# Designing an antibody Fv against TusB

The target is TusB, a sulfurtransferase complex subunit from Alteromonas, and the starting design is an antibody Fv that meets it with both chains. Nothing here has been measured: the structures and all effects on binding are computed predictions.

Target sequence: MLILITHPHLSSADKSLLSATIKQSTFVAVVCIGDGVYAPMLNHALFEALLTSTTGNIELCALKDDMATRGANSVQGIKPISNQDFAVLSSAHQQWVTL

Starting design: VH: EVKLDETGGGLVQPGRPMKLSCVASGFDFDAYLQNWVRQSPEKGLEWVAQIENYELDYETYYSDSVKGRFTISRDDSKSSVYLQMNNLRAEDMGIYYCTSISYKDHYWGQGTLVTVSA VL: DVVMTQTPLSLPVSLGDQASISCRSSQSSQGRFNGPNLHWYLQKPGQSPKLLIYKASNRASGVPDRFSGSGSGTDFTLKISRVEAEDLGVYFCSQWLNNRQTFGGGTKLEIK

Backbone model:
Amino acid sequence: MLILITHPHLSSADKSLLSATIKQSTFVAVVCIGDGVYAPMLNHALFEALLTSTTGNIELCALKDDMATRGANSVQGIKPISNQDFAVLSSAHQQWVTL
Amino acid sequence: EVKLDETGGGLVQPGRPMKLSCVASGFDFDAYLQNWVRQSPEKGLEWVAQIENYELDYETYYSDSVKGRFTISRDDSKSSVYLQMNNLRAEDMGIYYCTSISYKDHYWGQGTLVTVSA
Amino acid sequence: DVVMTQTPLSLPVSLGDQASISCRSSQSSQGRFNGPNLHWYLQKPGQSPKLLIYKASNRASGVPDRFSGSGSGTDFTLKISRVEAEDLGVYFCSQWLNNRQTFGGGTKLEIK
């Protein structure tokens, strides 16, 4: 399952959908794109839980070009990736959810 | 100062229940994942149970050896995590630690001894 | 089920020696872009375990730089560049995978 985070703030409904998706999937890639590259800093408790990776194999990534354009700080454990890396991740997953 | 204080251990007969408690202080308990890990001379360190933080809906996970008999819970208002142990067996004997886990901080309590004896 | 294998089981050293401890998992916790969910703990005599290294290679707060972790995939190593008396005890590796934590059997670091 590929989960795209495109907004800096996640609603309660967004977080519930993310939790349900992780529970139902054996492998999840969470990619922060656009304004979503701010989300790791702004949703601390959520990303702490995701970063411990206790819910399965969860990859946490952010597009490095989007971070650079916005001056968004890196967060330990969130992997900055290229557009080519994103294309590889998107091709590896048949289903997408955008938040 | 970070502290995790386990209580509730002691001697219990096989088949009987016991409840462990752990009270935390000195960190943002609500954001951390909470676990129980036990230690015995025969099996070493063995993970028992986990409960997620509120952002992941407090989801619970159990080792196969305790599933159906043990229940983990937490009360964030009291910075506390609990382990209800039902139908205790000799193989459940050991020192039980509560642990609070974040990406880079893994805190352990001092442990509480559980002895299962007829 | 994940099996964690540590070697050696016992590691006798003299103070000031370099020490090296191996951990092998039967199943990788490493993703395509994210590193392994593997950690090292030290349990000193009469104490509970304490975190030394998180995510294979990152030193926990307050851990001296003589400790270093390395490895990827299924093979990991903890090195102590110059053993001090306070380093004695049992070292454990641990991995999180599929919502389960698994521990190695431990390596006892002791004086010759």

Residues are numbered sequentially along each chain, not by an antibody scheme. Heavy-chain CDR-H2 lies against the target's helices, where heavy-chain Glu55 and Glu59 form salt bridges with target Lys15 and Lys23. Heavy-chain Tyr103 rests on target Leu51, Gln76 and Gly77. Both chains meet the target loop running from Ser53 to Asn57, with heavy-chain Gln50 and light-chain Trp96 and Asn99 gathered around its Thr54. Light-chain CDR-L1 reaches the target's strands, hydrogen bonding to its Glu59 and placing light-chain Phe33 between strand and helix residues.

Each mutant is compared with its parent, the best design up to that point.

1. Light-chain N99F ranks higher than the starting design and becomes the parent. Asn99, in CDR-L3, touches and hydrogen bonds to target Thr54 and Thr55, whereas the phenylalanine lies against target Ile22 on a helix. Light-chain Leu97 also picks up target Gly56, while heavy-chain Asp57 loses its hydrogen bond to target Ser19. A nonpolar ring may suit this partly hydrophobic spot better than a short polar side chain does.

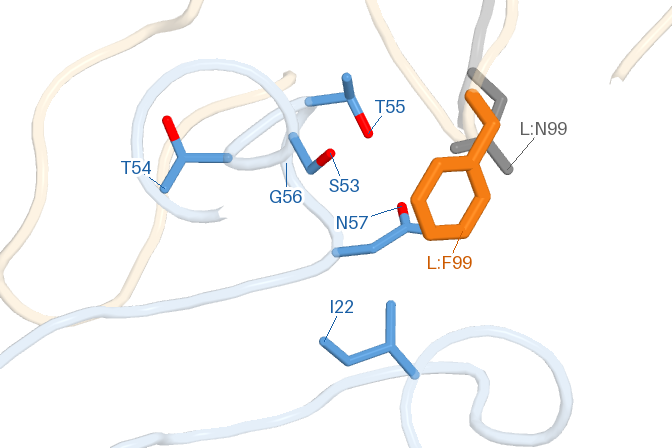
Light-chain N99F, with the old side chain in gray, the new one in orange, and target residues including Ile22, Thr54 and Thr55 in blue. Each close-up shows one of several predicted models, with close polar atoms joined by dashes; only those that persist from model to model count as bonds in the text.

2. Light-chain L97Y ranks about level with the parent and is not kept. Leucine and tyrosine at this CDR-L3 position both rest on target Gly56. The larger ring and its hydroxyl find no new partner, which may be why so little changes.

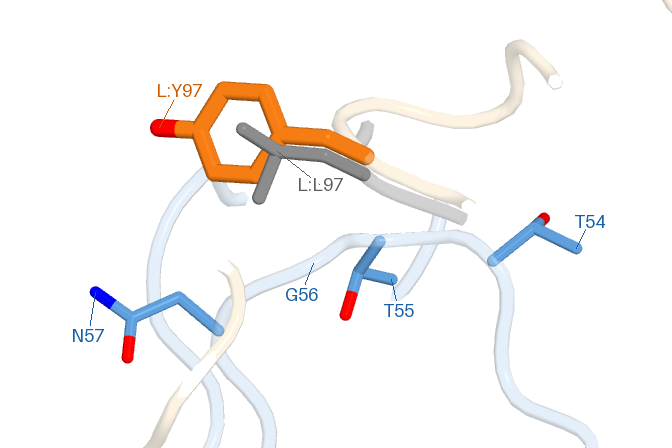
Light-chain L97Y beside the target loop from Thr54 to Asn57.

3. With light-chain N37Y+K55G, the ranking is essentially unchanged, and the parent stays. Asn37 only grazes target Thr52, Thr54 and Gly56, while the tyrosine settles against Gly56. Removing the Lys55 side chain gives up a faint contact with target Leu51. Nearby, light-chain Arg32 gains target Leu89 and light-chain Phe33 loses target Cys61. The two replacements may each be neutral, or they may cancel.

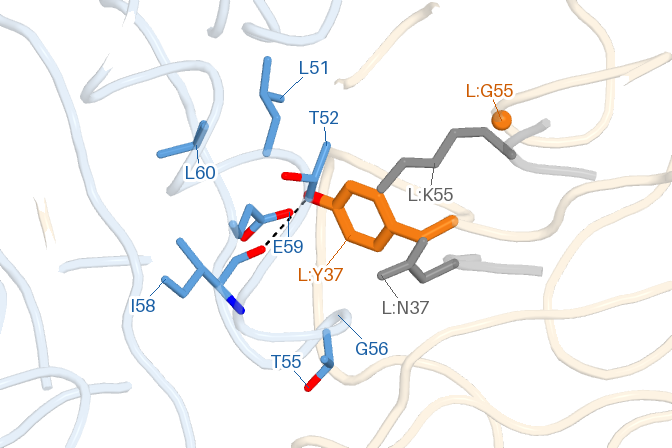
Light-chain N37Y+K55G with target residues including Leu51, Thr52 and Gly56.

4. Light-chain F33K ranks lower and is dropped. The parent's ring, in CDR-L1, contacts target Glu59, Cys61, Lys79, Ile81, Asp85 and Leu89. Lysine preserves the backbone hydrogen bond to target Glu59 but touches only that residue and Lys79. The likely cost is the uncovered hydrophobic patch of target Cys61, Ile81 and Leu89, which a broad ring can cover better than a slender, charged side chain.

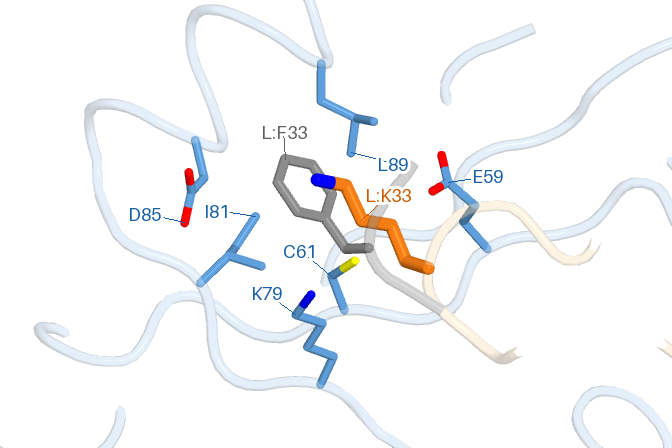
Light-chain F33K among target Glu59, Cys61, Lys79, Ile81, Asp85 and Leu89.

5. Light-chain G31L ranks higher, so it joins light-chain N99F in the parent. Glycine at this CDR-L1 position hardly reaches target Glu59, but leucine lies along target Asn57, Ile58 and Glu59, where the loop becomes a strand. Its neighbour, light-chain Gln30, gains contact with target Phe27 and Asn57 and a backbone hydrogen bond to the latter. The added side chain probably fills unused space and helps seat this part of CDR-L1.

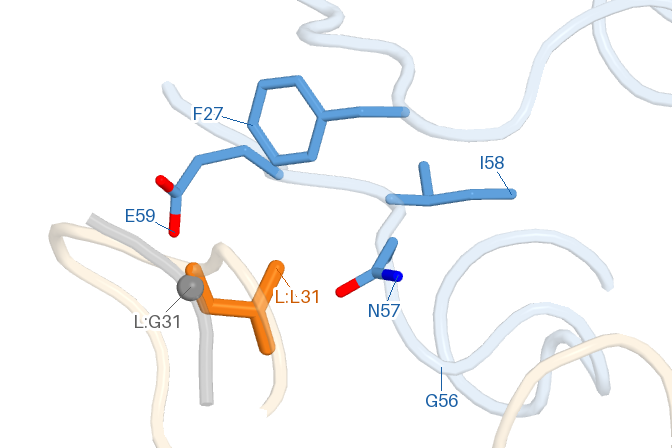
Light-chain G31L with target Phe27 and the stretch from Gly56 to Glu59.

6. Light-chain F99T ranks lower, and phenylalanine stays. In the current parent, Phe99 touches target Thr55 and shares a backbone hydrogen bond with target Thr54. Threonine still touches Thr55 but moves the bond onto that residue. Across the interface, heavy-chain Ala31, Asn53 and Tyr54 let go of target Ala45. A short polar side chain again seems less suitable here, though the contacts offer no clear cause.

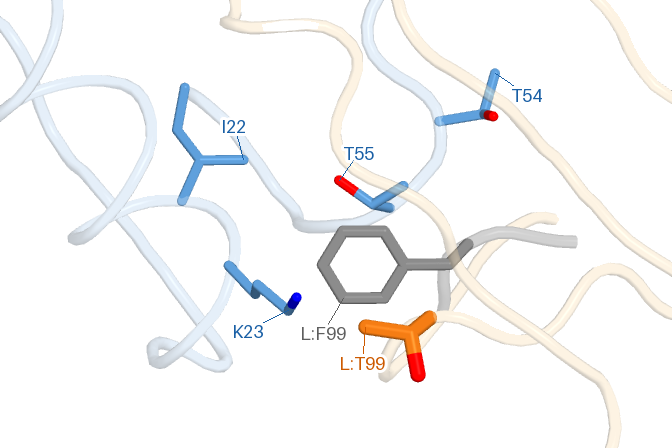
Light-chain F99T near target Ile22, Lys23, Thr54 and Thr55.

7. Heavy-chain Y54F makes no real difference to the ranking and is not carried forward. Either ring at this CDR-H2 position leans on target Ala45, suggesting that the tyrosine hydroxyl contributes little.

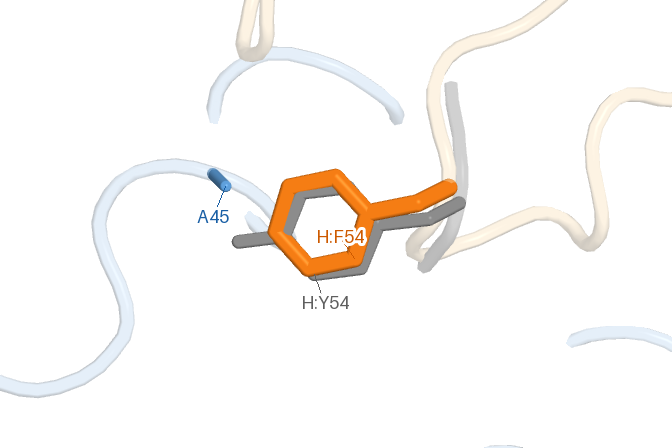
Heavy-chain Y54F next to target Ala45.

8. Heavy-chain A31L ranks alongside the parent, which is retained. Alanine in CDR-H1 already touches target Ala45, and leucine reaches nothing further. Extra hydrophobic bulk apparently earns little unless it covers more of the target.

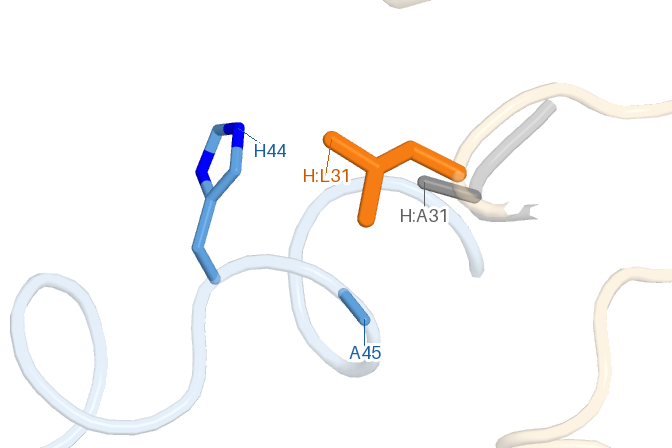
Heavy-chain A31L with target His44 and Ala45.

9. Heavy-chain E55V + light-chain F33R ranks far lower and is discarded. Valine cannot keep the glutamate's salt bridge to target Lys15, and instead sits against target Leu46, Ala49 and Leu50. Arginine makes a new salt bridge with target Glu59 but abandons the ring's contacts with target Cys61, Ile81, Asp85 and Leu89. The new charge pair seems a poor trade for these losses, although the penalty cannot be divided between the replacements.

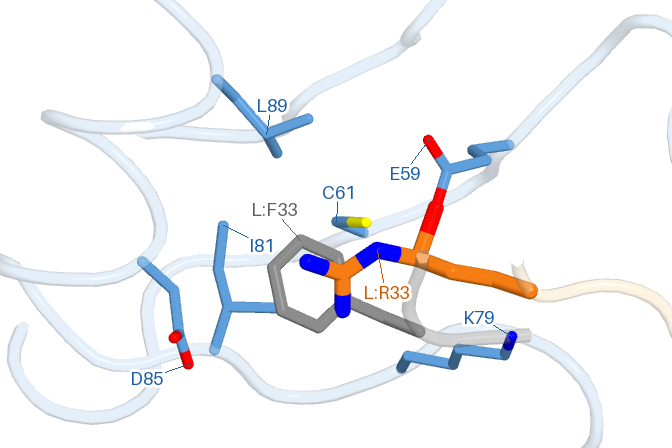
Light-chain F33R with target residues including Glu59, Cys61, Lys79 and Ile81.

10. The mutant heavy-chain D57Y + light-chain L97I ranks lower, leaving the parent in place. Where aspartate only brushes target Ser19, tyrosine contacts target Ser16 and Ser19 and hydrogen bonds to the Ser16 backbone. Isoleucine, however, loosens the leucine's contact with target Gly56, and light-chain Gln30 loses its hold on target Asn57. Losses along the target loop may outweigh gains on the helix, but neither replacement is tested alone.

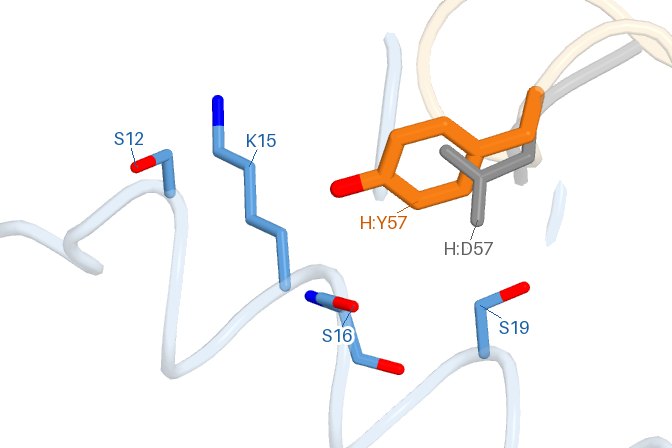
Heavy-chain D57Y beside target Ser12, Lys15, Ser16 and Ser19.

11. Heavy-chain Y54G + light-chain F33L ranks lower and is not kept. Glycine gives up the tyrosine's contact with target Ala45, which heavy-chain Ala31 and Asn53 also lose. Leucine retains target Glu59 and Lys79 but misses Cys61, Ile81, Asp85 and Leu89, just as lysine does. Hydrophobic character alone thus seems insufficient to reach that patch, though the glycine may share responsibility for the result.

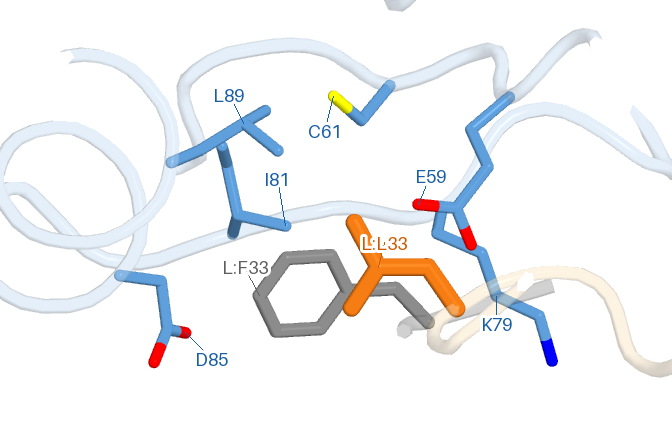
Light-chain F33L with target residues including Glu59, Lys79, Ile81 and Leu89.

12. For heavy-chain E55I+Y103G the ranking is far lower, and the parent stands. Isoleucine exchanges the salt bridge to target Lys15 for a place against target Leu46, Ala49 and Leu50. Glycine in CDR-H3 loses the tyrosine's packing against target Leu51, Gln76 and Gly77, along with its backbone hydrogen bond to target Glu48. The whole Fv shifts, and heavy-chain Gln50 moves from target Thr54 to Thr55. One or both original side chains probably help hold the pose.

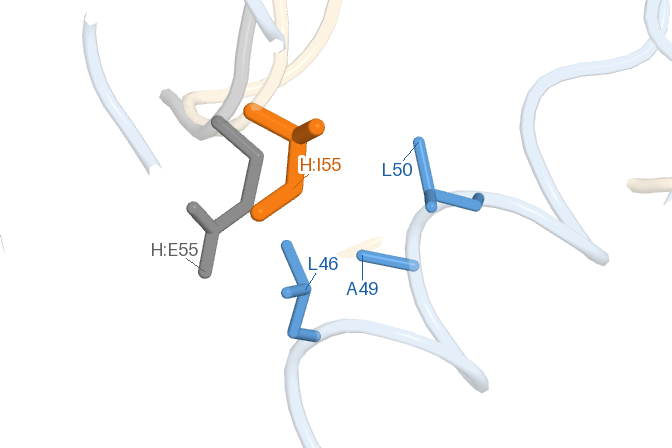
Heavy-chain E55I near target Leu46, Ala49 and Leu50, with the old binder superimposed on the new pose.

13. Light-chain N98E ranks lower and is set aside. Both residues make the same backbone hydrogen bond from CDR-L3 to target Thr55, so the local contacts do not explain the result. Heavy-chain Ala31, Asn53 and Tyr54 lose target Ala45, but any link to the added negative charge is uncertain.

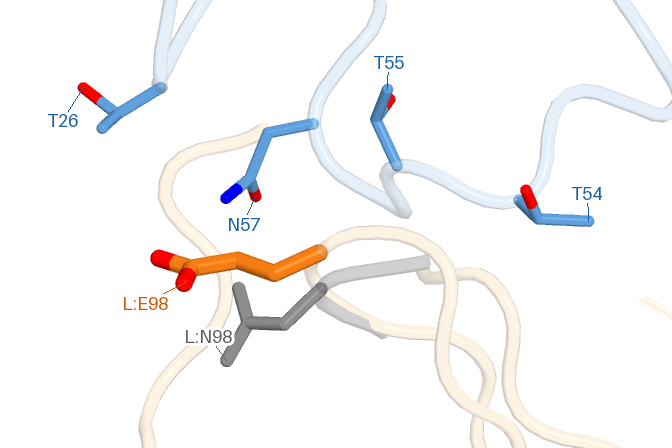
Light-chain N98E with target Thr26, Thr54, Thr55 and Asn57.

14. Heavy-chain S102K + light-chain F33S ranks lower, so neither replacement is adopted. Lysine turns the serine's marginal contact with target Glu48 into a salt bridge from CDR-H3. On the light chain, the new serine keeps the backbone hydrogen bond to target Glu59 but packs only against target Lys79. Loss of the ring is the likelier cause, given the earlier mutants at that position, while the lysine's own effect is unknown.

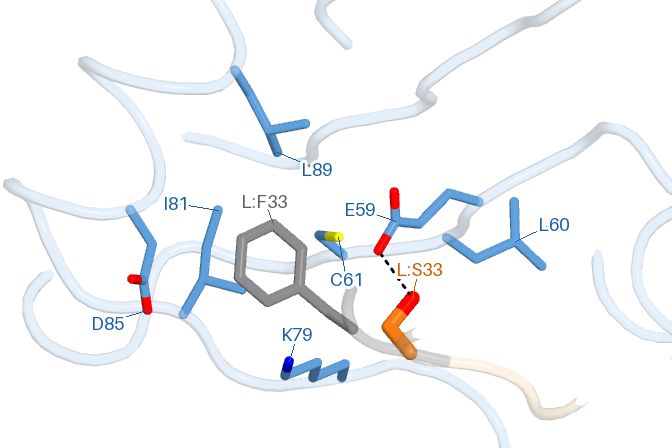
Light-chain F33S with target residues including Glu59, Cys61, Lys79 and Leu89.

15. Heavy-chain L33F + light-chain S29T ranks far higher, and both replacements enter the parent. Heavy-chain Leu33, in CDR-H1, only skims target Thr52 and Thr54, whereas phenylalanine presses on target Ala49, Thr52 and Ser53 at the end of a helix. Heavy-chain Glu55 gains target Ala49, and heavy-chain Tyr103 gains packing with target Glu48 and a backbone hydrogen bond to Thr52. Heavy-chain Ala31, Asn53 and Tyr54 release target Ala45, so those contacts appear dispensable. Light-chain position 29 stays at the fringe of target Gly56 and Asn57. The contacts point to the ring filling a gap, but no mutant separates it from the threonine.

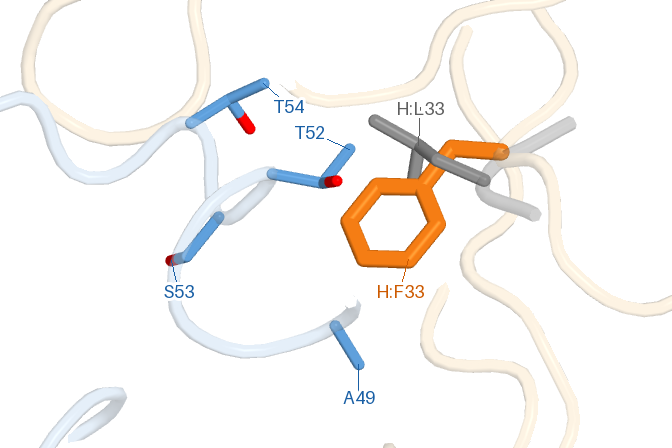
Heavy-chain L33F beside target Ala49, Thr52, Ser53 and Thr54.

16. Light-chain L31I+F99G ranks about the same as the parent and is not adopted. Isoleucine touches target Gly56 and Glu59 in place of the leucine's Asn57, Ile58 and Glu59. Glycine keeps the backbone hydrogen bond with target Thr54 but sheds the packing that Phe99 makes in this parent against target Ile22, Lys23, Thr54 and Thr55. New contacts, such as a hydrogen bond from heavy-chain Asp57 to target Ser19, may compensate. Alternatively, avoiding a short polar side chain at light-chain position 99 may matter more than having a ring.

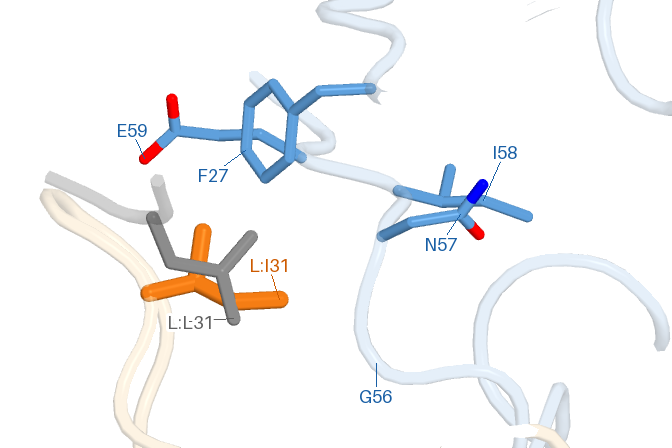
Light-chain L31I with target Phe27, Gly56, Asn57, Ile58 and Glu59.

17. Heavy-chain D57N+S102P ranks far lower and is rejected. Neither position has much direct contact before or after: the first lies near target Ser19 or Ser16, the second near target Thr52. Yet heavy-chain Phe33, Gln50 and Glu55 lose their packing against target Thr52, Thr54 and Ala49, respectively. Proline restricts the backbone and may reshape CDR-H3 enough to unseat its neighbours, although removing the aspartate's charge could also contribute.

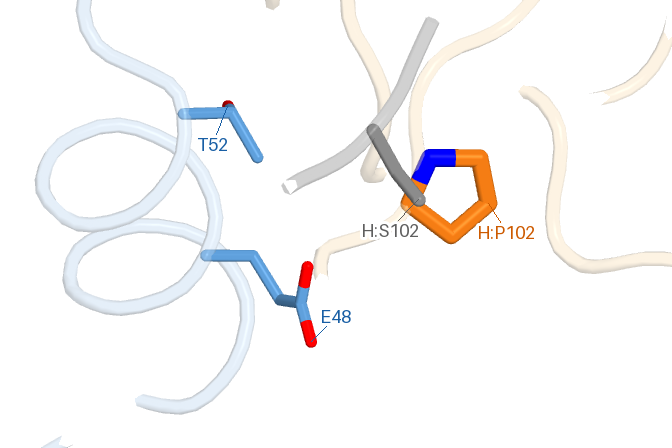
Heavy-chain S102P near target Glu48 and Thr52.

The best design overall is mutant 15, which carries heavy-chain L33F and light-chain S29T+G31L+N99F. It ranks far higher than the starting design, and its interface is predicted with confidence.

Final design: VH: EVKLDETGGGLVQPGRPMKLSCVASGFDFDAYFQNWVRQSPEKGLEWVAQIENYELDYETYYSDSVKGRFTISRDDSKSSVYLQMNNLRAEDMGIYYCTSISYKDHYWGQGTLVTVSA VL: DVVMTQTPLSLPVSLGDQASISCRSSQSTQLRFNGPNLHWYLQKPGQSPKLLIYKASNRASGVPDRFSGSGSGTDFTLKISRVEAEDLGVYFCSQWLNFRQTFGGGTKLEIK

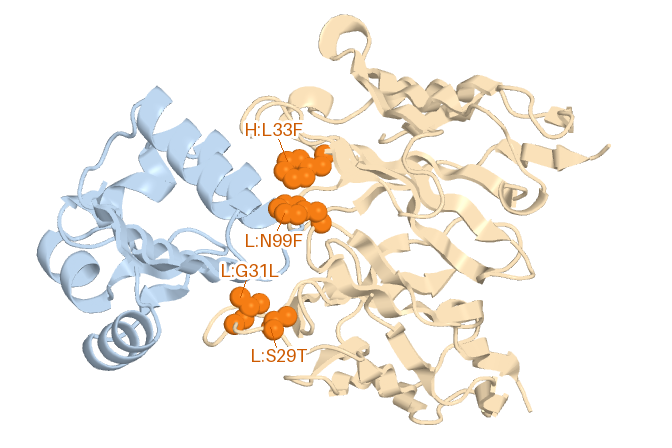
The whole final complex, with the target in pale blue, the binder in pale orange and the side chains that differ from the start as orange spheres.

Against TusB, the predictions favor a binder that holds the target loop around Thr54 and covers the surfaces on both sides. On the strand side, they favor phenylalanine at light-chain position 33, the only residue tried there that reaches target Cys61, Ile81 and Leu89. They also favor an aliphatic side chain such as leucine at light-chain position 31, lying along target Asn57 to Glu59. At the loop itself, heavy-chain Gln50 and light-chain Trp96 contact target Thr54, though neither is varied. Phenylalanine at light-chain position 99 outranks asparagine and threonine, but glycine is tolerated alongside light-chain L31I.

On the helical side, the favored design has heavy-chain Phe33 against target Ala49, Thr52 and Ser53, acidic heavy-chain Glu55 paired with target Lys15, and aromatic heavy-chain Tyr103 over target Leu51 and Gln76. The evidence for each comes from paired replacements and is therefore less direct.

The predictions argue against trading the light-chain Phe33 ring for a smaller or charged side chain, and against glutamate at light-chain position 98. More tentatively, they disfavor branched hydrophobic residues at heavy-chain position 55, and proline at 102 or glycine at 103 in CDR-H3. Added bulk that reaches no new target residue, as at heavy-chain position 31 or light-chain position 97, brings no predicted gain.